# Mutating a minibinder against a GNAT acetyltransferase

How does a small helical protein grip a surface made largely of loops? This site, on a GNAT family acetyltransferase from Actinomycetes, mixes proline rings and other nonpolar side chains with charged groups and exposed backbone. A binder must cover the greasy parts without stranding polar atoms away from water. All structures and binding effects here are computed, and none has been tested by experiment.

Target sequence: MEVDMDAVNTSRLSLRPVQLTDLEELYALSRMPEVNLFNPSGPDRSIDEARERLEDWLRDWETDGIGYCTARMLESDAYVGYVGLAARTFRDERVLNLAYRIRPEFQGSGLVTEACRALIEAARPRWSGHRIRVLTKQDNTPSIAVATRLGFTHAPDLDDTPDPGDINLFLDL

Starting binder, 78 residues: MTNLEMFPQAKKETAKVLVKYLANPSEKSLEEAVEKVKEILRKYPLTKQQKREVINFFAAYVPEEVAKKVVKELMKEV

Co-folded model of the target and the binder:
Amino acid sequence: MEVDMDAVNTSRLSLRPVQLTDLEELYALSRMPEVNLFNPSGPDRSIDEARERLEDWLRDWETDGIGYCTARMLESDAYVGYVGLAARTFRDERVLNLAYRIRPEFQGSGLVTEACRALIEAARPRWSGHRIRVLTKQDNTPSIAVATRLGFTHAPDLDDTPDPGDINLFLDL
Amino acid sequence: MTNLEMFPQAKKETAKVLVKYLANPSEKSLEEAVEKVKEILRKYPLTKQQKREVINFFAAYVPEEVAKKVVKELMKEV
Repeated sequence: MEVDMDAVNTSRLSLRPVQLTDLEELYALSRMPEVNLFNPSGPDRSIDEARERLEDWLRDWETDGIGYCTARMLESDAYVGYVGLAARTFRDERVLNLAYRIRPEFQGSGLVTEACRALIEAARPRWSGHRIRVLTKQDNTPSIAVATRLGFTHAPDLDDTPDPGDINLFLDL
Repeated sequence: MTNLEMFPQAKKETAKVLVKYLANPSEKSLEEAVEKVKEILRKYPLTKQQKREVINFFAAYVPEEVAKKVVKELMKEV
């Protein structure tokens, strides 16, 4: 498990593993209504909930050598949000779950697709032969569009799994 | 607009109401936000479950001490 995943840059973004120093920005992001339209769990109820989530994400890196990254604009160092590939078990299969959340002012400019593409390619050497999974709501058109542009394929036999309105998309590495 | 598009649009409009409220929170701006959410619930042909989801989304940002009262008021539209 090498650490080459810990220093990914795109044309516009710096992507670095999440750090405890990201806590306030992560919590503030979780509180924005615009980022929770399709989030059944809702915003973090407190900074302690955000801390628990962040600590879980730090453990992902320690355990798997891959996880969530903090995204910042290269030129300004402005906090964009988080994007990542987290190793999870799905029906006895080890997969990478792709998830992201970015601040509203950065939406609609292709930054998520740019970040995801870079992380997928950085993951490919060590994760070849695995699949990446996106779990989203069927009415989350922006998320489906990102997955489609990245080459994910909808698995309709998994519709409404685990919950009504969920869809699952996969990409082979 | 299709039924699949109505629910996301209702949530987007509710998020705009919340952004305005959270920029200047007060009893008055909360009352105005609640009235705007009632209008959203009447505007879109949502199922009862979809209406509950809009209400729960809104209520996650309301001060904890008044959240139950706000939910009861909005549930009149369900």

The binder presents helices 1 and 3 to the target. Each round mutates the current lead, initially this starting design, and is judged against it.

## Round 1: P8->H, K11->M, L18->W, V19->I

In helix 1, P8 rests on target F38 and D139, while K11 lies against L37 and F38 and hydrogen-bonds to the L37 backbone. Binder L18 and V19 meet target P33, with V19 also reaching E34. What follows from replacing all four?

Predicted affinity falls sharply, and the model finds no reliable placement for the binder. Methionine cannot supply lysine's hydrogen bond and tryptophan may crowd P33, but neither explanation is isolated.

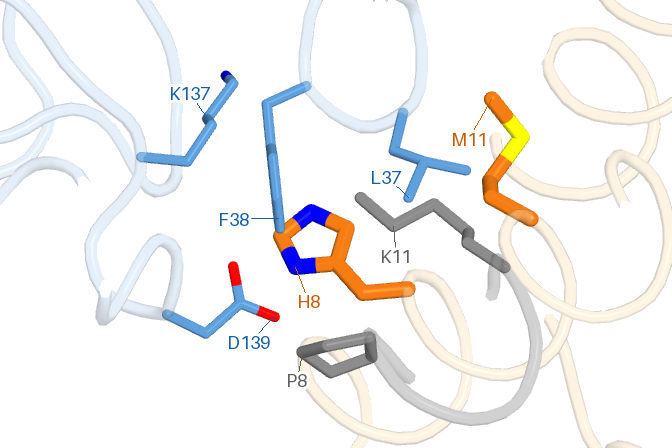
P8->H and K11->M near target L37, F38, K137 and D139, with old side chains gray, new ones orange and target residues blue. Throughout, dashed lines are the polar contacts of just the one model drawn; the description keeps to bonds found in a majority of the models.

## Round 2: K11->V, L18->D, F57->Y, Y61->R

Alongside K11 and L18, two aromatics of helix 3 change. F57 lies against target P33, N36 and L37, while Y61 covers R31, P33 and P43 and hydrogen-bonds to N36. How does this more polar face fare?

It comes out far behind in the prediction, again with no dependable binding mode. Putting charges around the nonpolar ring of P33 is a plausible cost.

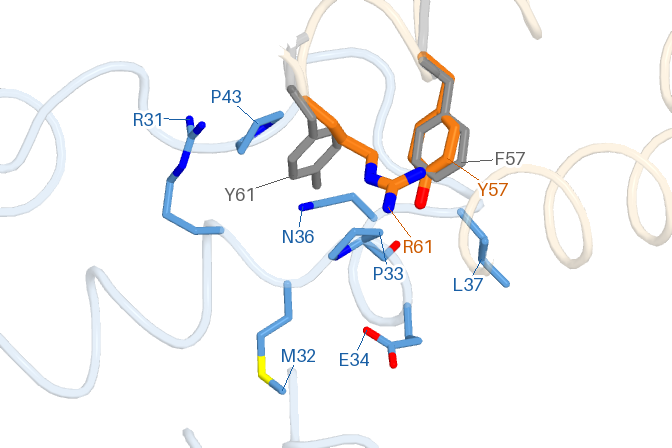
Y61->R and F57->Y laid onto the earlier pose, near target R31, P33, N36, L37 and P43.

## Round 3: P8->S, Y61->R

Serine replaces the proline beside target F38, and arginine replaces the tyrosine spanning P33 and P43. What does this pair do?

It is predicted to be severely damaging, and the binder's position is uncertain. Both mutations remove a ring that meets nonpolar surface, so either could be responsible.

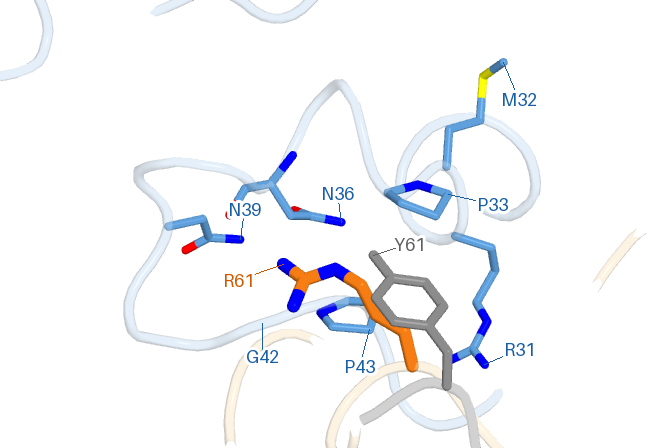
Y61->R laid onto the earlier pose, near target R31, P33, N36 and P43.

## Round 4: Q49->E

Binder Q49, in helix 3, has no lasting contact with the target. Does adding a negative charge here matter?

The mutation is computed to be favorable and joins the current lead. E49 also stays clear of the target, and binder L4 loses its contact with Q138, so the contacts do not explain the gain.

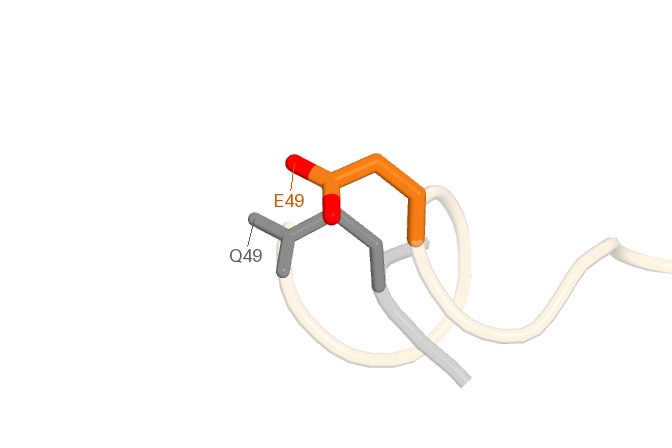
Q49->E, with no target residue close enough to draw.

## Round 5: P8->L, R52->E

Binder P8 touches target F38 and D139, whereas R52, in helix 3, has no steady partner on the target. What happens with leucine and glutamate?

Predicted affinity rises, and both are carried forward. L8 contacts F38 but no longer D139, and E52 stays off the interface. Leucine may suit both the aromatic neighbor and the helix better than proline, though the charge reversal could contribute.

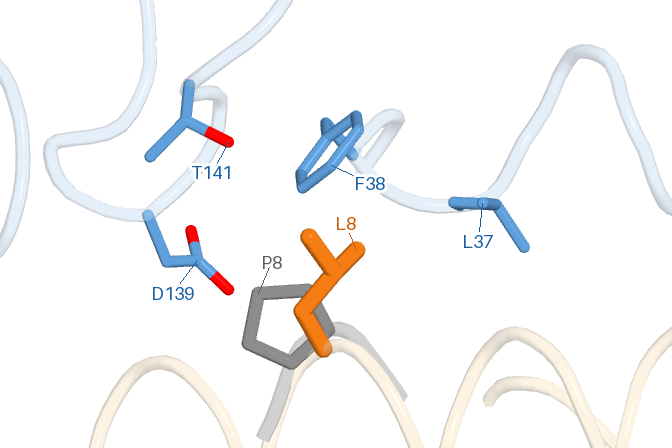
P8->L beside target L37, F38, D139 and T141.

## Round 6: L18->M

Binder L18 sits against target P33. Can another nonpolar side chain of similar size do its job?

Methionine is expected to reduce affinity, so leucine stays. M18 still reaches P33, suggesting that a branched, less flexible side chain fits the ring better.

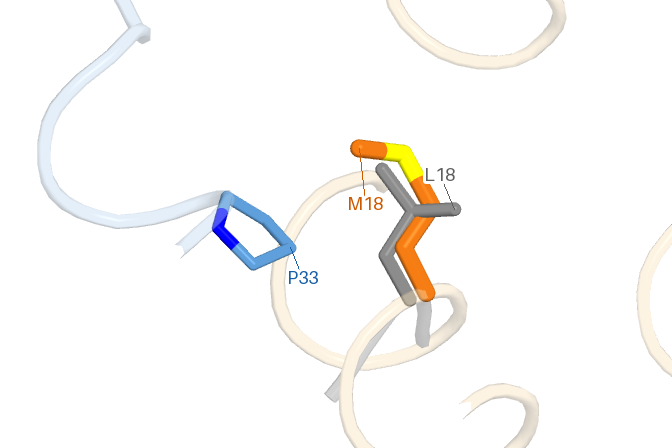
L18->M beside target P33.

## Round 7: L4->I, L8->I, V19->S, A60->E

In helix 1, L4 meets target D139, L8 meets F38, and V19 meets P33 and E34. In helix 3, A60 touches P43. How do two isoleucines and two polar replacements compare?

The set is computed to be strongly unfavorable. I4, I8 and E60 keep the same partners, but S19 only grazes P33, and a salt bridge that binder K11 makes to target D139 in the current lead disappears. Thinner cover on P33 and the lost charge pair may both count.

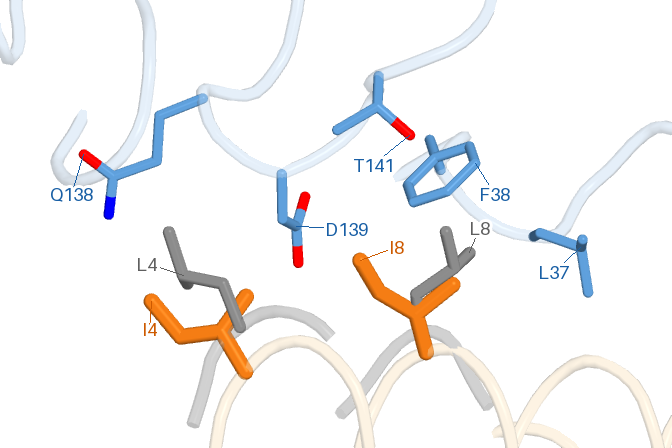
L8->I and L4->I near target L37, F38, Q138, D139 and T141.

## Round 8: L18->Q, L22->Y

Both of these helix 1 leucines press on target P33. What comes of giving them side chains that can hydrogen-bond?

Predicted affinity drops steeply. Q18 remains against P33, while Y22 gives up that contact and hydrogen-bonds to target R31. The new bond apparently cannot repay the loss of nonpolar cover on the proline.

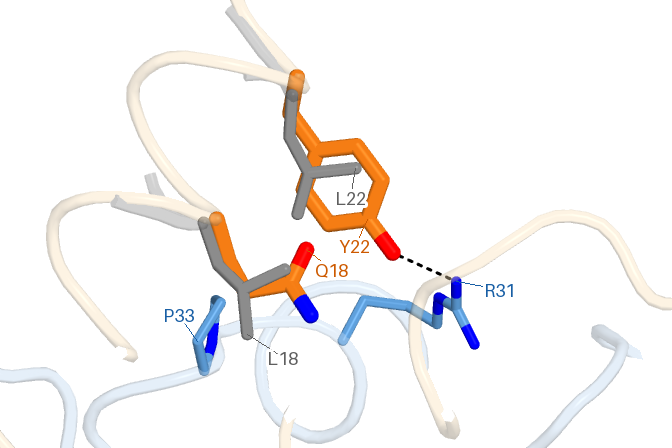
L22->Y and L18->Q near target R31 and P33.

## Round 9: E31->K, A67->I

Binder E31, in helix 2, and A67, in helix 4, make no persistent target contacts. What do a charge reversal and added bulk achieve?

They are predicted to be tolerated, with essentially no change, and are not adopted. Neither new residue engages the target, which fits the neutral result.

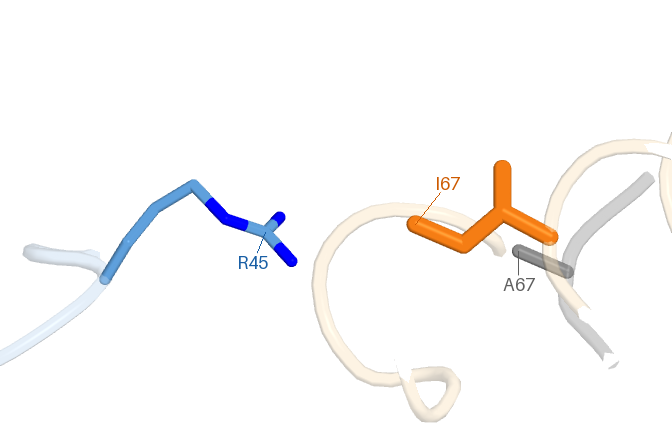
A67->I near target R45.

## Round 10: L4->K, K12->Y

Binder L4 rests on target D139, and K12 now just brushes L37. How does a lysine near that aspartate work out, together with a tyrosine at position 12?

The pair comes out behind in the prediction. K4 hydrogen-bonds to the target's Q138 backbone, Y12 hardly reaches L37, and binder K11 loses its salt bridge with D139. The added lysine may disturb the existing charge pair, though it is not tried alone.

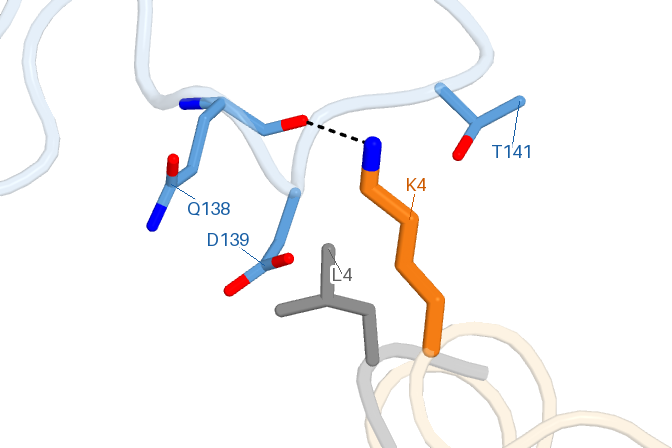
L4->K near target Q138, D139 and T141.

## Round 11: Y61->W

Binder Y61 spans target R31, P33 and P43 and hydrogen-bonds to N36. What does a larger aromatic ring do?

This single mutation is expected to reduce affinity greatly. W61 lies against target R31, M32, P33, N36 and P43, but the hydrogen bond is gone. The binder also loses its K11 salt bridge and its A60 contact with P43, while its E53 approaches the like-charged target D139. Tyrosine's size and hydroxyl both seem to help seat the binder.

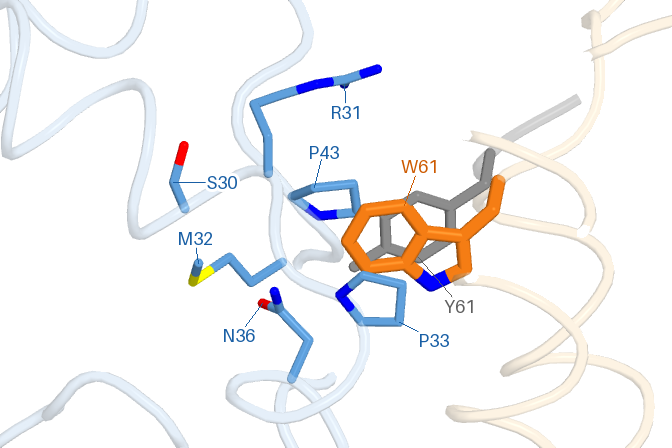
Y61->W among target S30, R31, M32, P33, N36 and P43.

## Round 12: K11->V, K12->H

Binder K11 lies along target L37 and F38, bonding to the L37 backbone and pairing with D139. K12 only skims L37. What happens when both lysines change?

The variant is predicted to be highly damaging, and the binder shifts. V11 meets target P40, H12 meets L37 and F38, and binder L4 moves onto P164 and G165. Binder L8 leaves F38 and A15 leaves P33. Without K11's polar bonds, helix 1 plausibly loses its register.

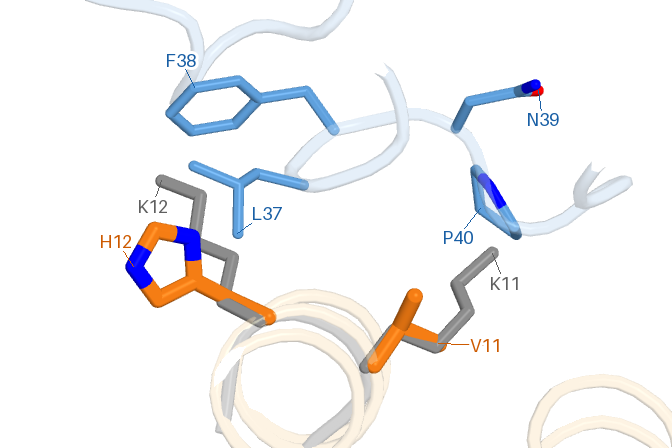
K11->V and K12->H, with the old binder laid onto the new pose, near target L37, F38, N39 and P40.

## Round 13: K11->M, F57->H

Methionine keeps much of the length of K11, which reaches target L37, F38 and D139. Histidine keeps a ring where F57 meets P33, N36 and L37. Is similar shape enough?

Predicted affinity falls a long way. M11 retains only nonpolar contact with L37, losing the hydrogen bond and salt bridge. H57 keeps the same neighbors but is smaller and more polar, so both mutations may carry a cost.

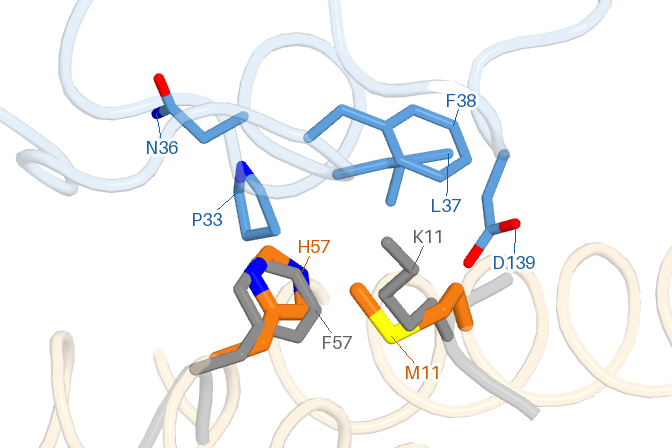
F57->H and K11->M near target P33, N36, L37, F38 and D139.

## Round 14: K36->E, E53->F, A60->G, K69->E

Binder K36 in helix 2, E53 in helix 3 and K69 in helix 4 have no steady target contacts, while A60 touches target P43. What is the effect of changing all four?

Together they are expected to enhance affinity, and all enter the current lead. F53 settles against the target loop at L37, F38, N39 and P40. The G60 backbone hydrogen-bonds to target R45, perhaps helped by removing the methyl group. Binder E36 and E69 stay away from the target. The new aromatic contact is an attractive explanation, but no variant separates it from the rest.

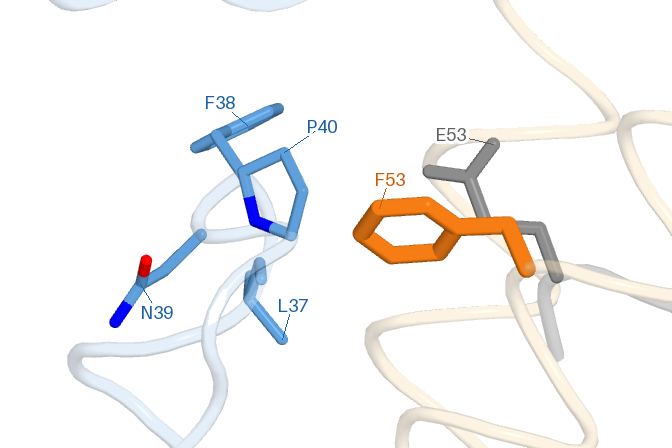
E53->F beside target L37, F38, N39 and P40.

## Round 15: V19->H, F57->M

Binder V19 touches target P33, and F57 covers P33, N36 and L37. How do histidine and methionine serve here?

The result is computed to be very unfavorable. H19 leaves P33 and hydrogen-bonds to target E34, while M57 scarcely meets P33 and L37. Binder Y61 also loses a hydrogen bond it makes to the target's M32 backbone in the current lead. As in round 8, a new polar bond seems a poor trade for enclosing P33.

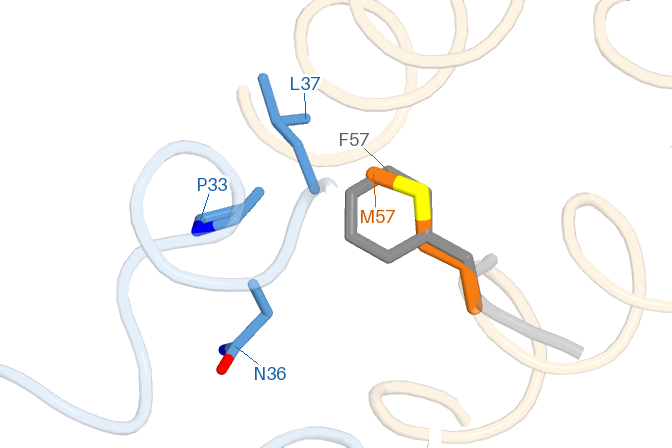
F57->M near target P33, N36 and L37.

## Round 16: F7->E, L18->M, V62->L, E64->A

In helix 1, F7 rests on target D139 and L18 on P33. Binder V62 and E64, in the loop after helix 3, lightly touch target R45. What do these four replacements bring?

They come out far behind in the prediction. E7 puts a negative charge beside D139, L62 and A64 lose touch with R45, and Y61 loses its bond to the M32 backbone. Charge repulsion probably adds to the cost of M18, which still contacts P33 but is computed to be unfavorable alone.

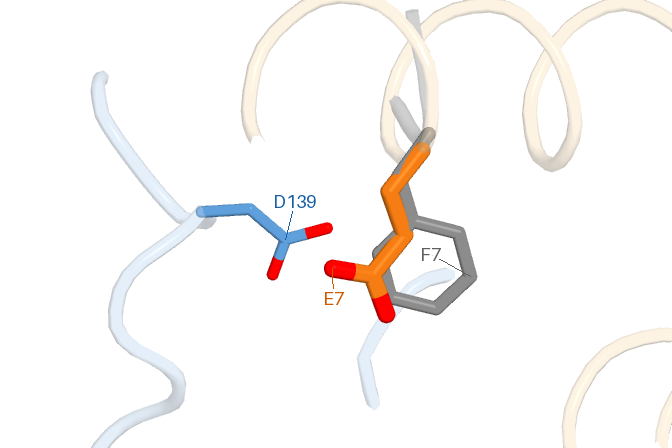
F7->E beside target D139.

## The final design

The best design is the round 14 variant, carrying P8->L, K36->E, Q49->E, R52->E, E53->F, A60->G and K69->E. It comes out far ahead of the start in the prediction, with a confidently modelled interface.

Final sequence: MTNLEMFLQAKKETAKVLVKYLANPSEKSLEEAVEEVKEILRKYPLTKEQKEFVINFFAGYVPEEVAKEVVKELMKEV

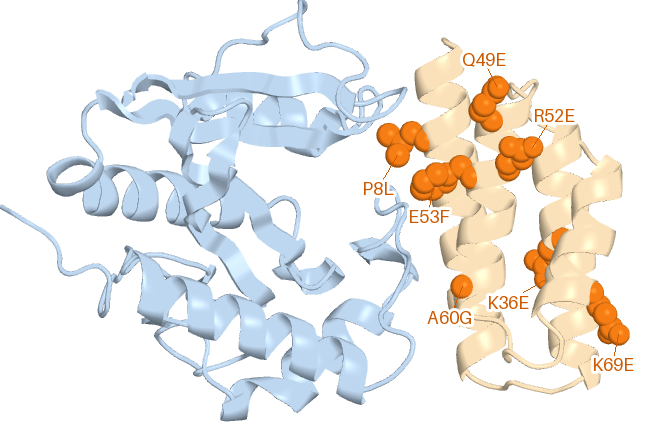
The final complex, with the target pale blue, the binder pale orange and side chains that differ from the start as orange spheres.

## What this target wants from a binder

The predictions favor a close nonpolar wrap around target P33, supplied by binder A15, L18, V19, L22, F57 and Y61. Leucine is preferred to methionine at 18. At 61, tyrosine is preferred to tryptophan, with hydrogen bonds to target N36 and the M32 backbone.

Along the target loop from L37 to P40, the favored design offers the nonpolar side chains of L8 and F53. Binder K11 ties the L37 backbone to D139, and every variant replacing it is predicted to bind much more weakly, though always alongside other mutations. Binder L4 and F7 also rest on D139, and G60 offers its backbone to target R45.

The predictions argue against trading cover on P33 for hydrogen bonds, placing acidic residues beside D139, or disturbing K11's salt bridge. Several glutamates away from the interface accompany predicted gains, for reasons the contacts leave unexplained.